User: What surface does this minibinder cover on its target, the C-terminal domain of a transcriptional regulatory protein from Sulfitobacter brevis?

Target sequence: MKILAINMASRLSALLRLGERKRWEVIAPRCEFETNELLQLSEFQVVFIYIDGNAPDGFASLISLKYATAHRPIIAILKNDCSQERARAWELGAMICLAENATVSELEMAAVAAVRQFALARNNLIHAGPIEMDITTGSLRILGELVKLPRKQFLLVERLLLAQGKIVTRDQLLNHLYDFDEFPNVKIIDVFICKTRAKFQRAAKMGGAIVTCWGEGYRLAQPQ

Starting binder: PDLQFQLRMAWQGFRRTDDPGEKDRLRREIIRLIREILPRLPDYSALDYVKEQLRKQLDKMNAEMAMKIFKAIIEYNRMQERKQ

This is the structural model for those sequences.
């Protein structure tokens, strides 16, 4: 089992002892840059995060983590455990909540349960007619055929699918493809559209599925 | 003008400058823009606590923390768009 441990502080030693005993890999990034790199390049089965709900960024960190982990199970360790904080954590993406004083046995049982529950609940398909995306696995199919896209082109198709046939502006596409800190030229969107159309055409003769809306942006053609 | 674009520009300038006076000016601009943007974002009850914690502490918050929390709010909105 490969575990990502975020902000665990004094609770990290308990998780490391569990990892040694069970021969699980526990990775605790030291800074935000290291966390972001690990999440882009590595697959984790479970993520542990320590949350101080009175800190201004306590629950904000949970939100950011849910998106960044591609919906992998998140176990929240709550400094101020109560039903209100548990409900808040669940709404923001935690699968399991534990009190700050959770035992090593409770950490183990939570990790095993989270992996099991994730495996049973996996069904994140979005579609527009013959175009079907599994967000969890990062796969795209057109007429049942697997179409491999570079990450930015995959995200572009994801945003168009989420819009359900509505027009998506270049700025909206840019905001979906790039972090708030990144400043690419908006014209890169036109390049990505062109490349994505070519791959749709080659794979399934579906280049026309991406519709240019002159002066406004792009949309997916909606069947029926 | 697009308030989120203005915020991006202020944040970029903040990260690029070494001048303490300019950093403090840009920190204040970032905080002002976040305060103006927050009430214009979609209203999801799950974000109520996070938004209130940000609003209460925003005036004394460093720019890095304010941007961290603001970006989390934007990411939540993105996740909710998938559920439509």
């Amino acid at each position: 089992m490969k575990i990502l441990a975020i902000n665990m502080a004094s609770r990290l030693s308990a998780l490391l002892r569990l990892g040694e005993r069970k021969r699980w890999e526990v990775i605790a990034p030291r800074c935000e840059f290291e966390t972001n790199e690990l999440l882009q390049l590595s697959e984790f089965q479970v993520v542990f995060i320590y949350i101080d709900g009175n800190a201004p960024d306590g629950f904000a960190s949970l939100i950011s983590l849910k998106y960044a982990t591609a919906h992998r199970p998140i176990i929240a360790i709550l400094k101020n455990d109560c039903s209100q904080e548990r409900a808040r954590a669940w709404e923001l993406g935690a699968m399991i909540c534990l009190a700050e004083n959770a035992t090593v046995s409770e950490l183990e049982m939570a990790a095993v349960a989270a992996v099991r529950q994730f495996a049973l609940a996996r069904n994140n398909l979005i579609h527009a007619g013959p175009i079907e995306m599994d967000i969890t696995t990062g796969s795209l199919r057109i007429l049942g055929e697997l179409v491999k896209l570079p990450r930015k082109q995959f995200l572009l198709v994801e945003r168009l699918l989420l819009a359900q046939g509505k027009i998506v502006t270049r700025d909206q596409l840019l905001n979906h493809l790039y972090d708030f800190d990144e400043f690419p030229n908006v014209k890169i969107i036109d390049v990505f559209i062109c490349k994505t159309r070519a791959k749709f055409q080659r794979a399934a003769k579906m280049g026309g599925a991406i519709v240019t809306c002159w002066g406004e942006g792009y949309r997916l053609a909606q069947p029926q | 003008p697009d308030l989120q674009f203005q915020l991006r520009m202020a944040w970029q300038g903040f990260r690029r400058t070494d001048d303490p006076g300019e950093k403090d000016r840009l920190r204040r601009e970032i905080i002002r823009l976040i305060r103006e943007i927050l009430p214009r974002l979609p209203d999801y009850s799950a974000l109520d606590y996070v938004k209130e914690q940000l609003r209460k502490q925003l005036d004394k918050m460093n720019a890095e923390m304010a941007m961290k929390i603001f970006k989390a709010i934007i990411e939540y909105n993105r996740m909710q768009e998938r559920k439509q």

Model: It covers a largely hydrophobic stretch formed by target Pro56, Phe59, Ala60, Ile63 and Tyr67, along with a loop carrying Phe180, Asp181 and Phe183. The binder's third and fourth helices lie on the stretch, while its first and fourth meet the loop. Every structure and every effect on binding described here is computed rather than measured.

User: With the best design so far as the parent, what do Lys71Leu, Arg78Leu and Glu81Gln do together? Lys71 touches target Phe180 and forms a salt bridge with Asp181, Arg78 hydrogen-bonds to the backbone of target Asn175, and Glu81 has no steady partner.

Model: The variant scores below the parent. Leu71 still meets target Phe180, but Leu78 only grazes Asn175, as Gln81 does Arg159 and Leu162. Leucine can supply neither the salt bridge nor the hydrogen bond, which probably accounts for the drop.

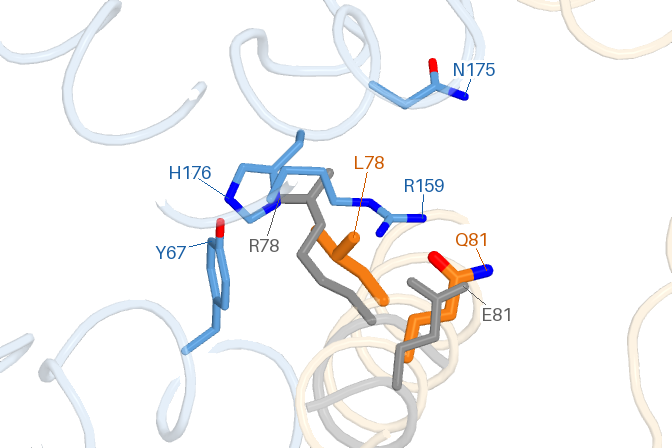
Arg78Leu and Glu81Gln near target Arg159 and Asn175, with old side chains gray, new ones orange and target residues blue. Dashes in these pictures mark polar contacts in a single prediction; the description keeps to bonds found in a majority of the models.

User: Binder Met67 rests against target Phe180. What about Met67Arg?

Model: It underperforms by a wide margin in silico, with no reliable binding arrangement. A charged group may be hard to accommodate where methionine offers the ring a nonpolar surface.

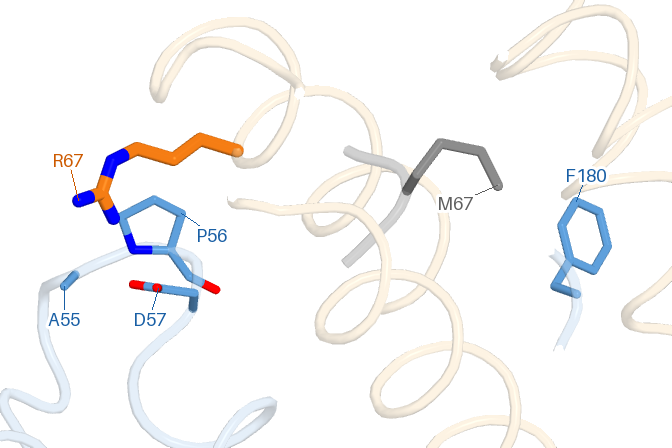
Met67Arg laid onto the parent's pose, near target Asp57 and Phe180.

User: How do Gln12Tyr, Tyr49Glu and Met79Asn fare? Gln12 touches target Phe183, Met79 touches target Tyr67, and Tyr49 lies against target Phe59 and Arg88 while hydrogen-bonding to the Gly53 backbone.

Model: Together they score far below the parent, and the binder's placement becomes uncertain. Putting polar groups against the target's aromatic rings at binder positions 49 and 79 is a plausible cause, though no single mutation can be blamed.

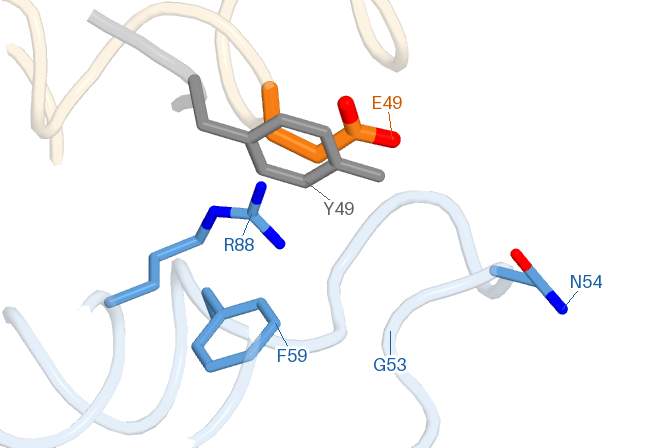
Tyr49Glu beside target Gly53, Phe59 and Arg88.

User: And Tyr76Ala, where the tyrosine covers target Ile63 and Leu92?

Model: This one underperforms in silico. Ala76 just brushes target Ile63 and Tyr67, so a methyl group seems too small to cover the hydrophobic patch.

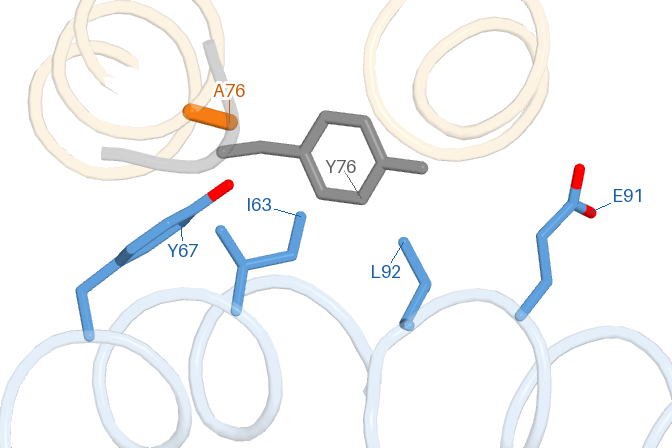
Tyr76Ala near target Ile63, Tyr67 and Leu92.

User: What comes of Arg8Glu, Ile69Tyr and Arg82Lys? Arg8 lies on target Phe180 and Phe183, Ile69 on Pro56, Asp57 and Ala60, and Arg82 on Leu162.

Model: The variant scores well below the parent and has no dependable modelled complex. Tyrosine may crowd the isoleucine's niche, or Glu8 may repel the target's acidic loop.

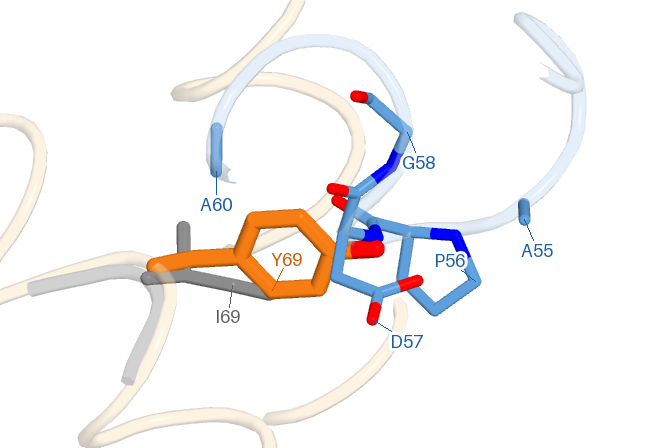
Ile69Tyr laid onto the parent's pose, by target Pro56, Asp57 and Ala60.

User: Consider Val50Tyr, Lys68Ala and Glu75Ala. Val50 touches target Phe59, Lys68 forms a salt bridge with Asp57 and a hydrogen bond with Ser61, and Glu75 touches target Tyr67.

Model: These underperform heavily in silico, leaving the binding geometry unresolved. Alanine cannot make the lysine's polar bonds, and tyrosine may not fit the valine's space, but the effects cannot be separated.

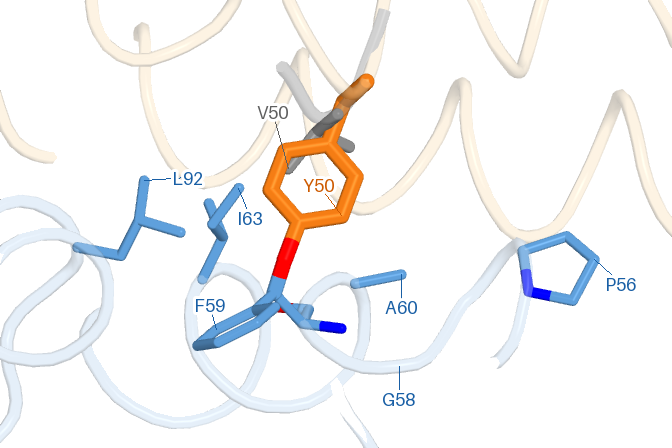
Val50Tyr among target Phe59, Ala60 and Ile63.

User: What about Glu75Lys alone, at that same contact with target Tyr67?

Model: It scores above the parent and takes its place. Lys75 still leans on Tyr67, so the contacts do not explain the gain. Removing a negative charge near target Asp179 may help.

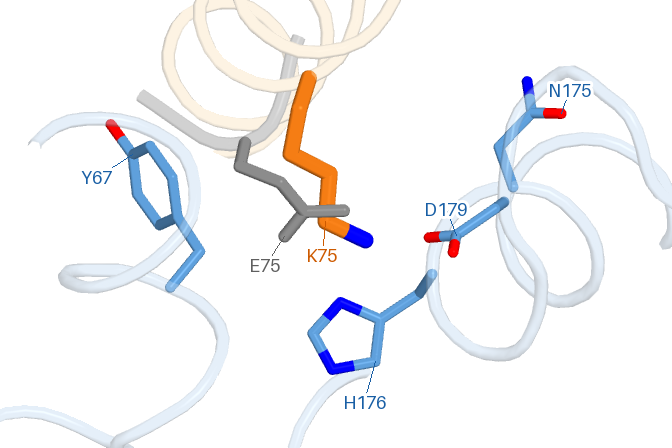
Glu75Lys near target Tyr67 and Asp179.

User: How does that parent take Leu47Ile, Tyr76Leu and Met79Asp? Leu47 grazes target Ile63, Tyr76 rests on it, and Met79 meets target Tyr67 and His176.

Model: The result scores far below it, without a trustworthy placement. Losing the ring at binder position 76 and putting a carboxylate at 79 could both erode hydrophobic packing.

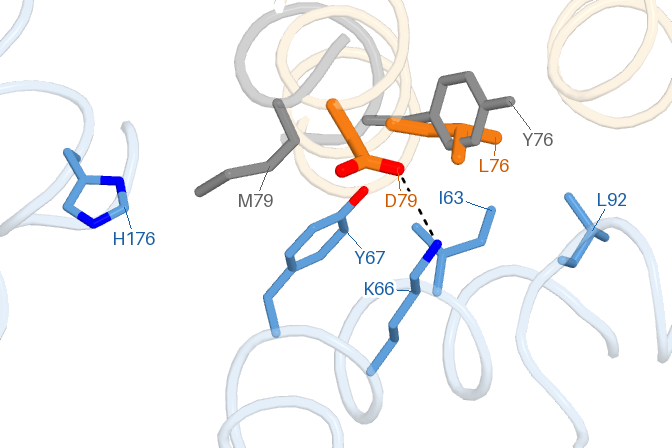
Tyr76Leu and Met79Asp near target Ile63, Tyr67 and His176.

User: Suppose the mutations are Arg8Lys, Gln53Asn and Arg78Gly. Arg8 touches target Phe180 and Phe183, Gln53 hydrogen-bonds to the Asn54 backbone, and Arg78 lies against Asn175 and Phe180.

Model: That combination underperforms severely in silico. Lys8 keeps both rings and Asn53 bonds to the target's Ala55 backbone instead, but Gly78 has no lasting contact. Binder Lys68 also loses its hydrogen bond to target Ser61. Glycine removes a side chain and tends to destabilize helices, making it a likely contributor.

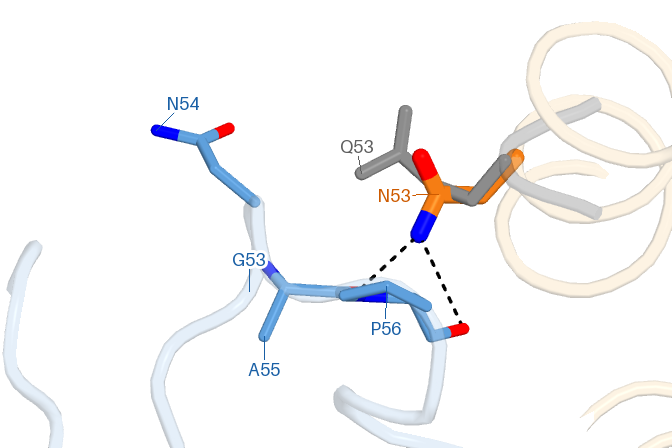
Gln53Asn beside target Asn54, Ala55 and Pro56.

User: What of Gln12Ile, Ala46Trp and Arg78Ser? Gln12 now only skims target Phe183, Ala46 sits against Glu91, and Arg78 meets Asn175 and Phe180.

Model: They score much below the parent, and no clear binding mode emerges. Tryptophan may be too bulky for the alanine's site, and serine too short to stand in for arginine.

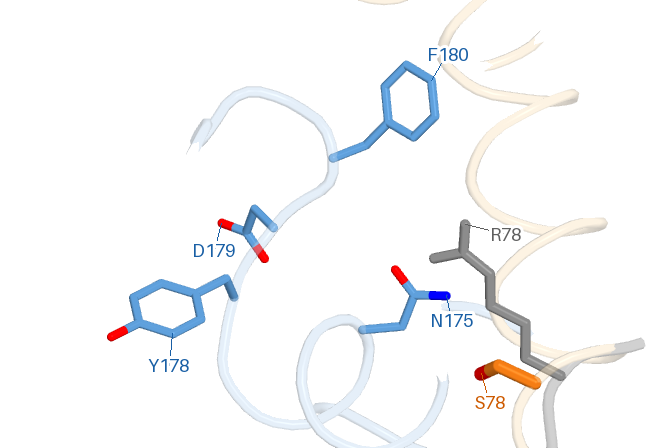
Arg78Ser near target Asn175 and Phe180.

User: Tyr49 touches target Phe59 and Arg88 and bonds to the Gly53 backbone. What does Tyr49Gln do?

Model: It underperforms the parent in silico. Gln49 keeps the hydrogen bond and the contact with target Arg88 but loses Phe59, which suggests that the aromatic packing matters in its own right.

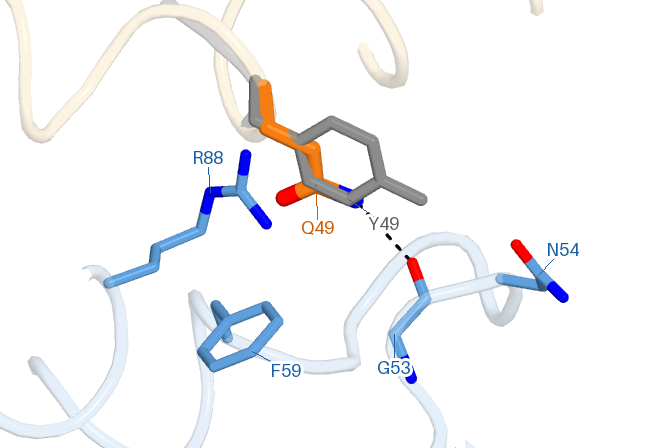
Tyr49Gln beside target Gly53, Phe59 and Arg88.

User: And Gln12Asn, given the glutamine's faint contact with target Phe183?

Model: It scores about level with the parent, which stays. Asn12 settles against Phe183, but this contact apparently adds little.

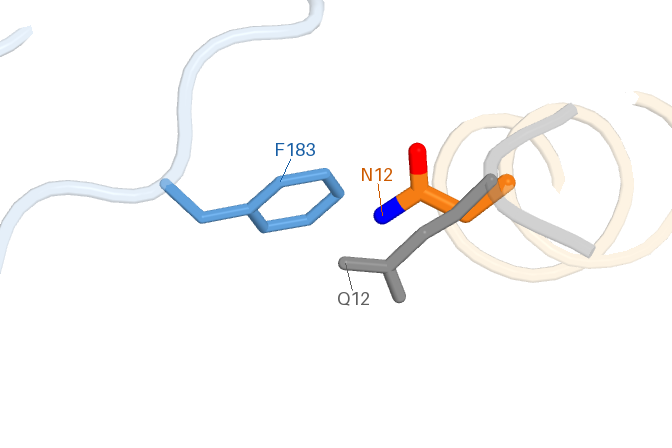
Gln12Asn next to target Phe183.

User: What happens with Leu7Trp and Met79Thr? Leu7 touches target Phe180, and Met79 touches Tyr67 and His176.

Model: The pair scores below the parent. Trp7 keeps target Phe180, while Thr79 keeps Tyr67 but loses His176, and binder Trp11 loses its hydrogen bond to target Asp181. Either threonine's shorter reach or the added bulk in the first helix could be responsible.

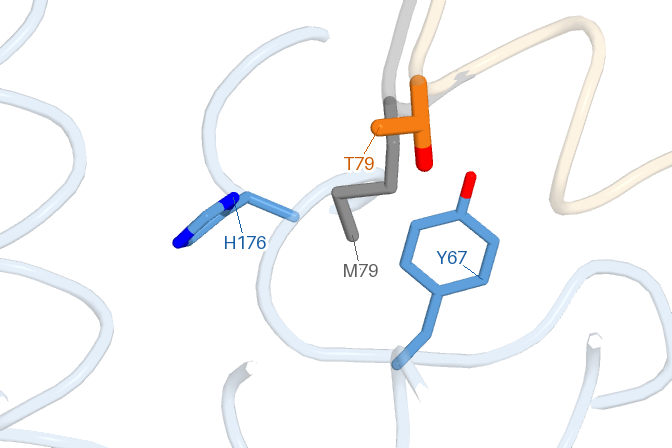
Met79Thr near target Tyr67 and His176.

User: How about Pro1Met, Gln53Tyr and Lys75His? Pro1 has no steady contact, Gln53 bonds to the target's Asn54 backbone, and Lys75 leans on target Tyr67.

Model: This variant outperforms in silico and becomes the parent. Met1 remains unengaged, Tyr53 lies on target Pro56, and His75 keeps Tyr67 while hydrogen-bonding to Ser64 and Asp179. Histidine's polar bonds and the ring against proline may both contribute, even though binder Gln57 and Met61 lose touch with Pro56.

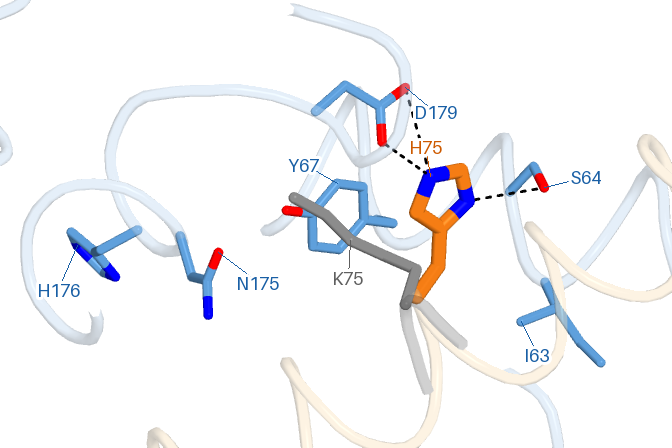
Lys75His among target Ser64, Tyr67 and Asp179.

User: From there, what do Arg15Leu and Tyr53Leu do? Arg15 forms a salt bridge with target Asp181, and Tyr53 lies on Pro56.

Model: They score above the parent, and both are carried forward. Leu15 has no steady partner, so that salt bridge appears dispensable. Leu53 keeps target Pro56, binder Gln57 and Met61 regain it, and binder Met9 meets target Phe183. The smaller leucine may let its neighbours close around the proline, though neither mutation is tested alone.

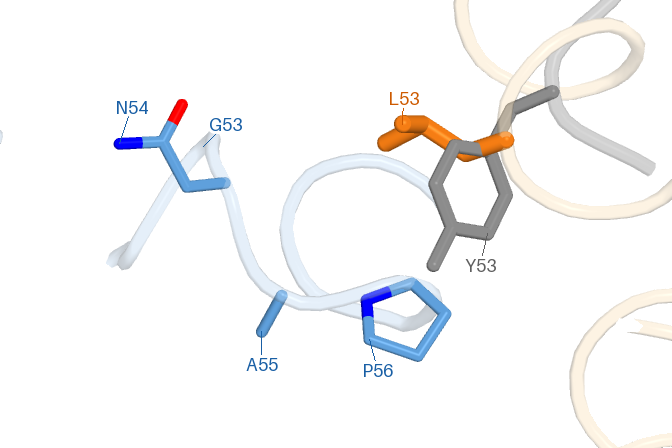
Tyr53Leu beside target Asn54 and Pro56.

User: Ala72 sits against target Ala60 and Ile63. What about Ala72Tyr?

Model: It underperforms sharply in silico, with no convincing docked arrangement. The helices probably approach too closely here to admit a ring.

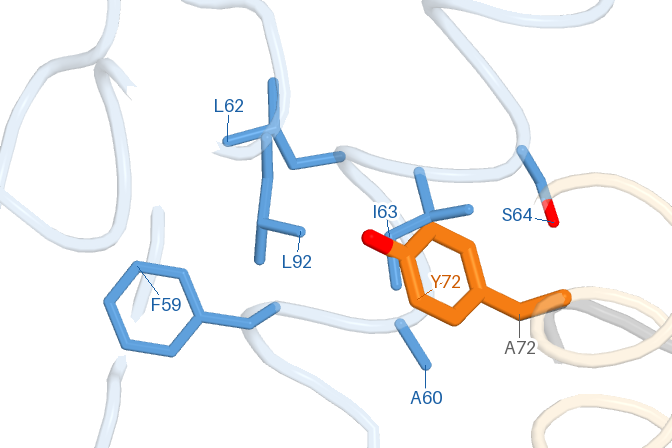
Ala72Tyr laid onto the parent's pose, among target Phe59, Ala60 and Ile63.

User: Which design is best overall?

Model: The one carrying Pro1Met, Arg15Leu, Gln53Leu and Glu75His. It scores far above the start, and its interface is predicted with confidence.

Its sequence: MDLQFQLRMAWQGFLRTDDPGEKDRLRREIIRLIREILPRLPDYSALDYVKELLRKQLDKMNAEMAMKIFKAIIHYNRMQERKQ

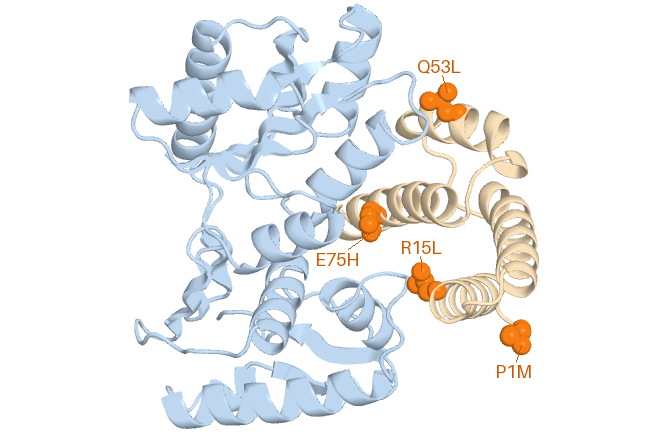
The whole final complex, with the target pale blue, the binder pale orange and side chains that differ from the start as orange spheres.

User: So what does this target want from a binder?

Model: The predictions favor close hydrophobic packing. Single mutations support an aromatic ring at binder position 49 against target Phe59, a large side chain at 76 over Ile63 and Leu92, a small one at 72 facing Ala60, and methionine rather than arginine at 67 beside Phe180. At binder position 75, lysine is preferred to glutamate, and the best design uses histidine to reach target Ser64 and Asp179.

Combined mutations give weaker support for binder Leu53 and Ile69 on target Pro56, Met79 on Tyr67, Lys68 and Lys71 paired with target aspartates, and Arg78 reaching the Asn175 backbone. Binder positions 12 and 15 look more tolerant. The predictions argue against bulky rings at 72, and possibly at 46, 50 and 69, against trimming the side chains at 76, 78 and 79, and against replacing nonpolar contacts with charged ones.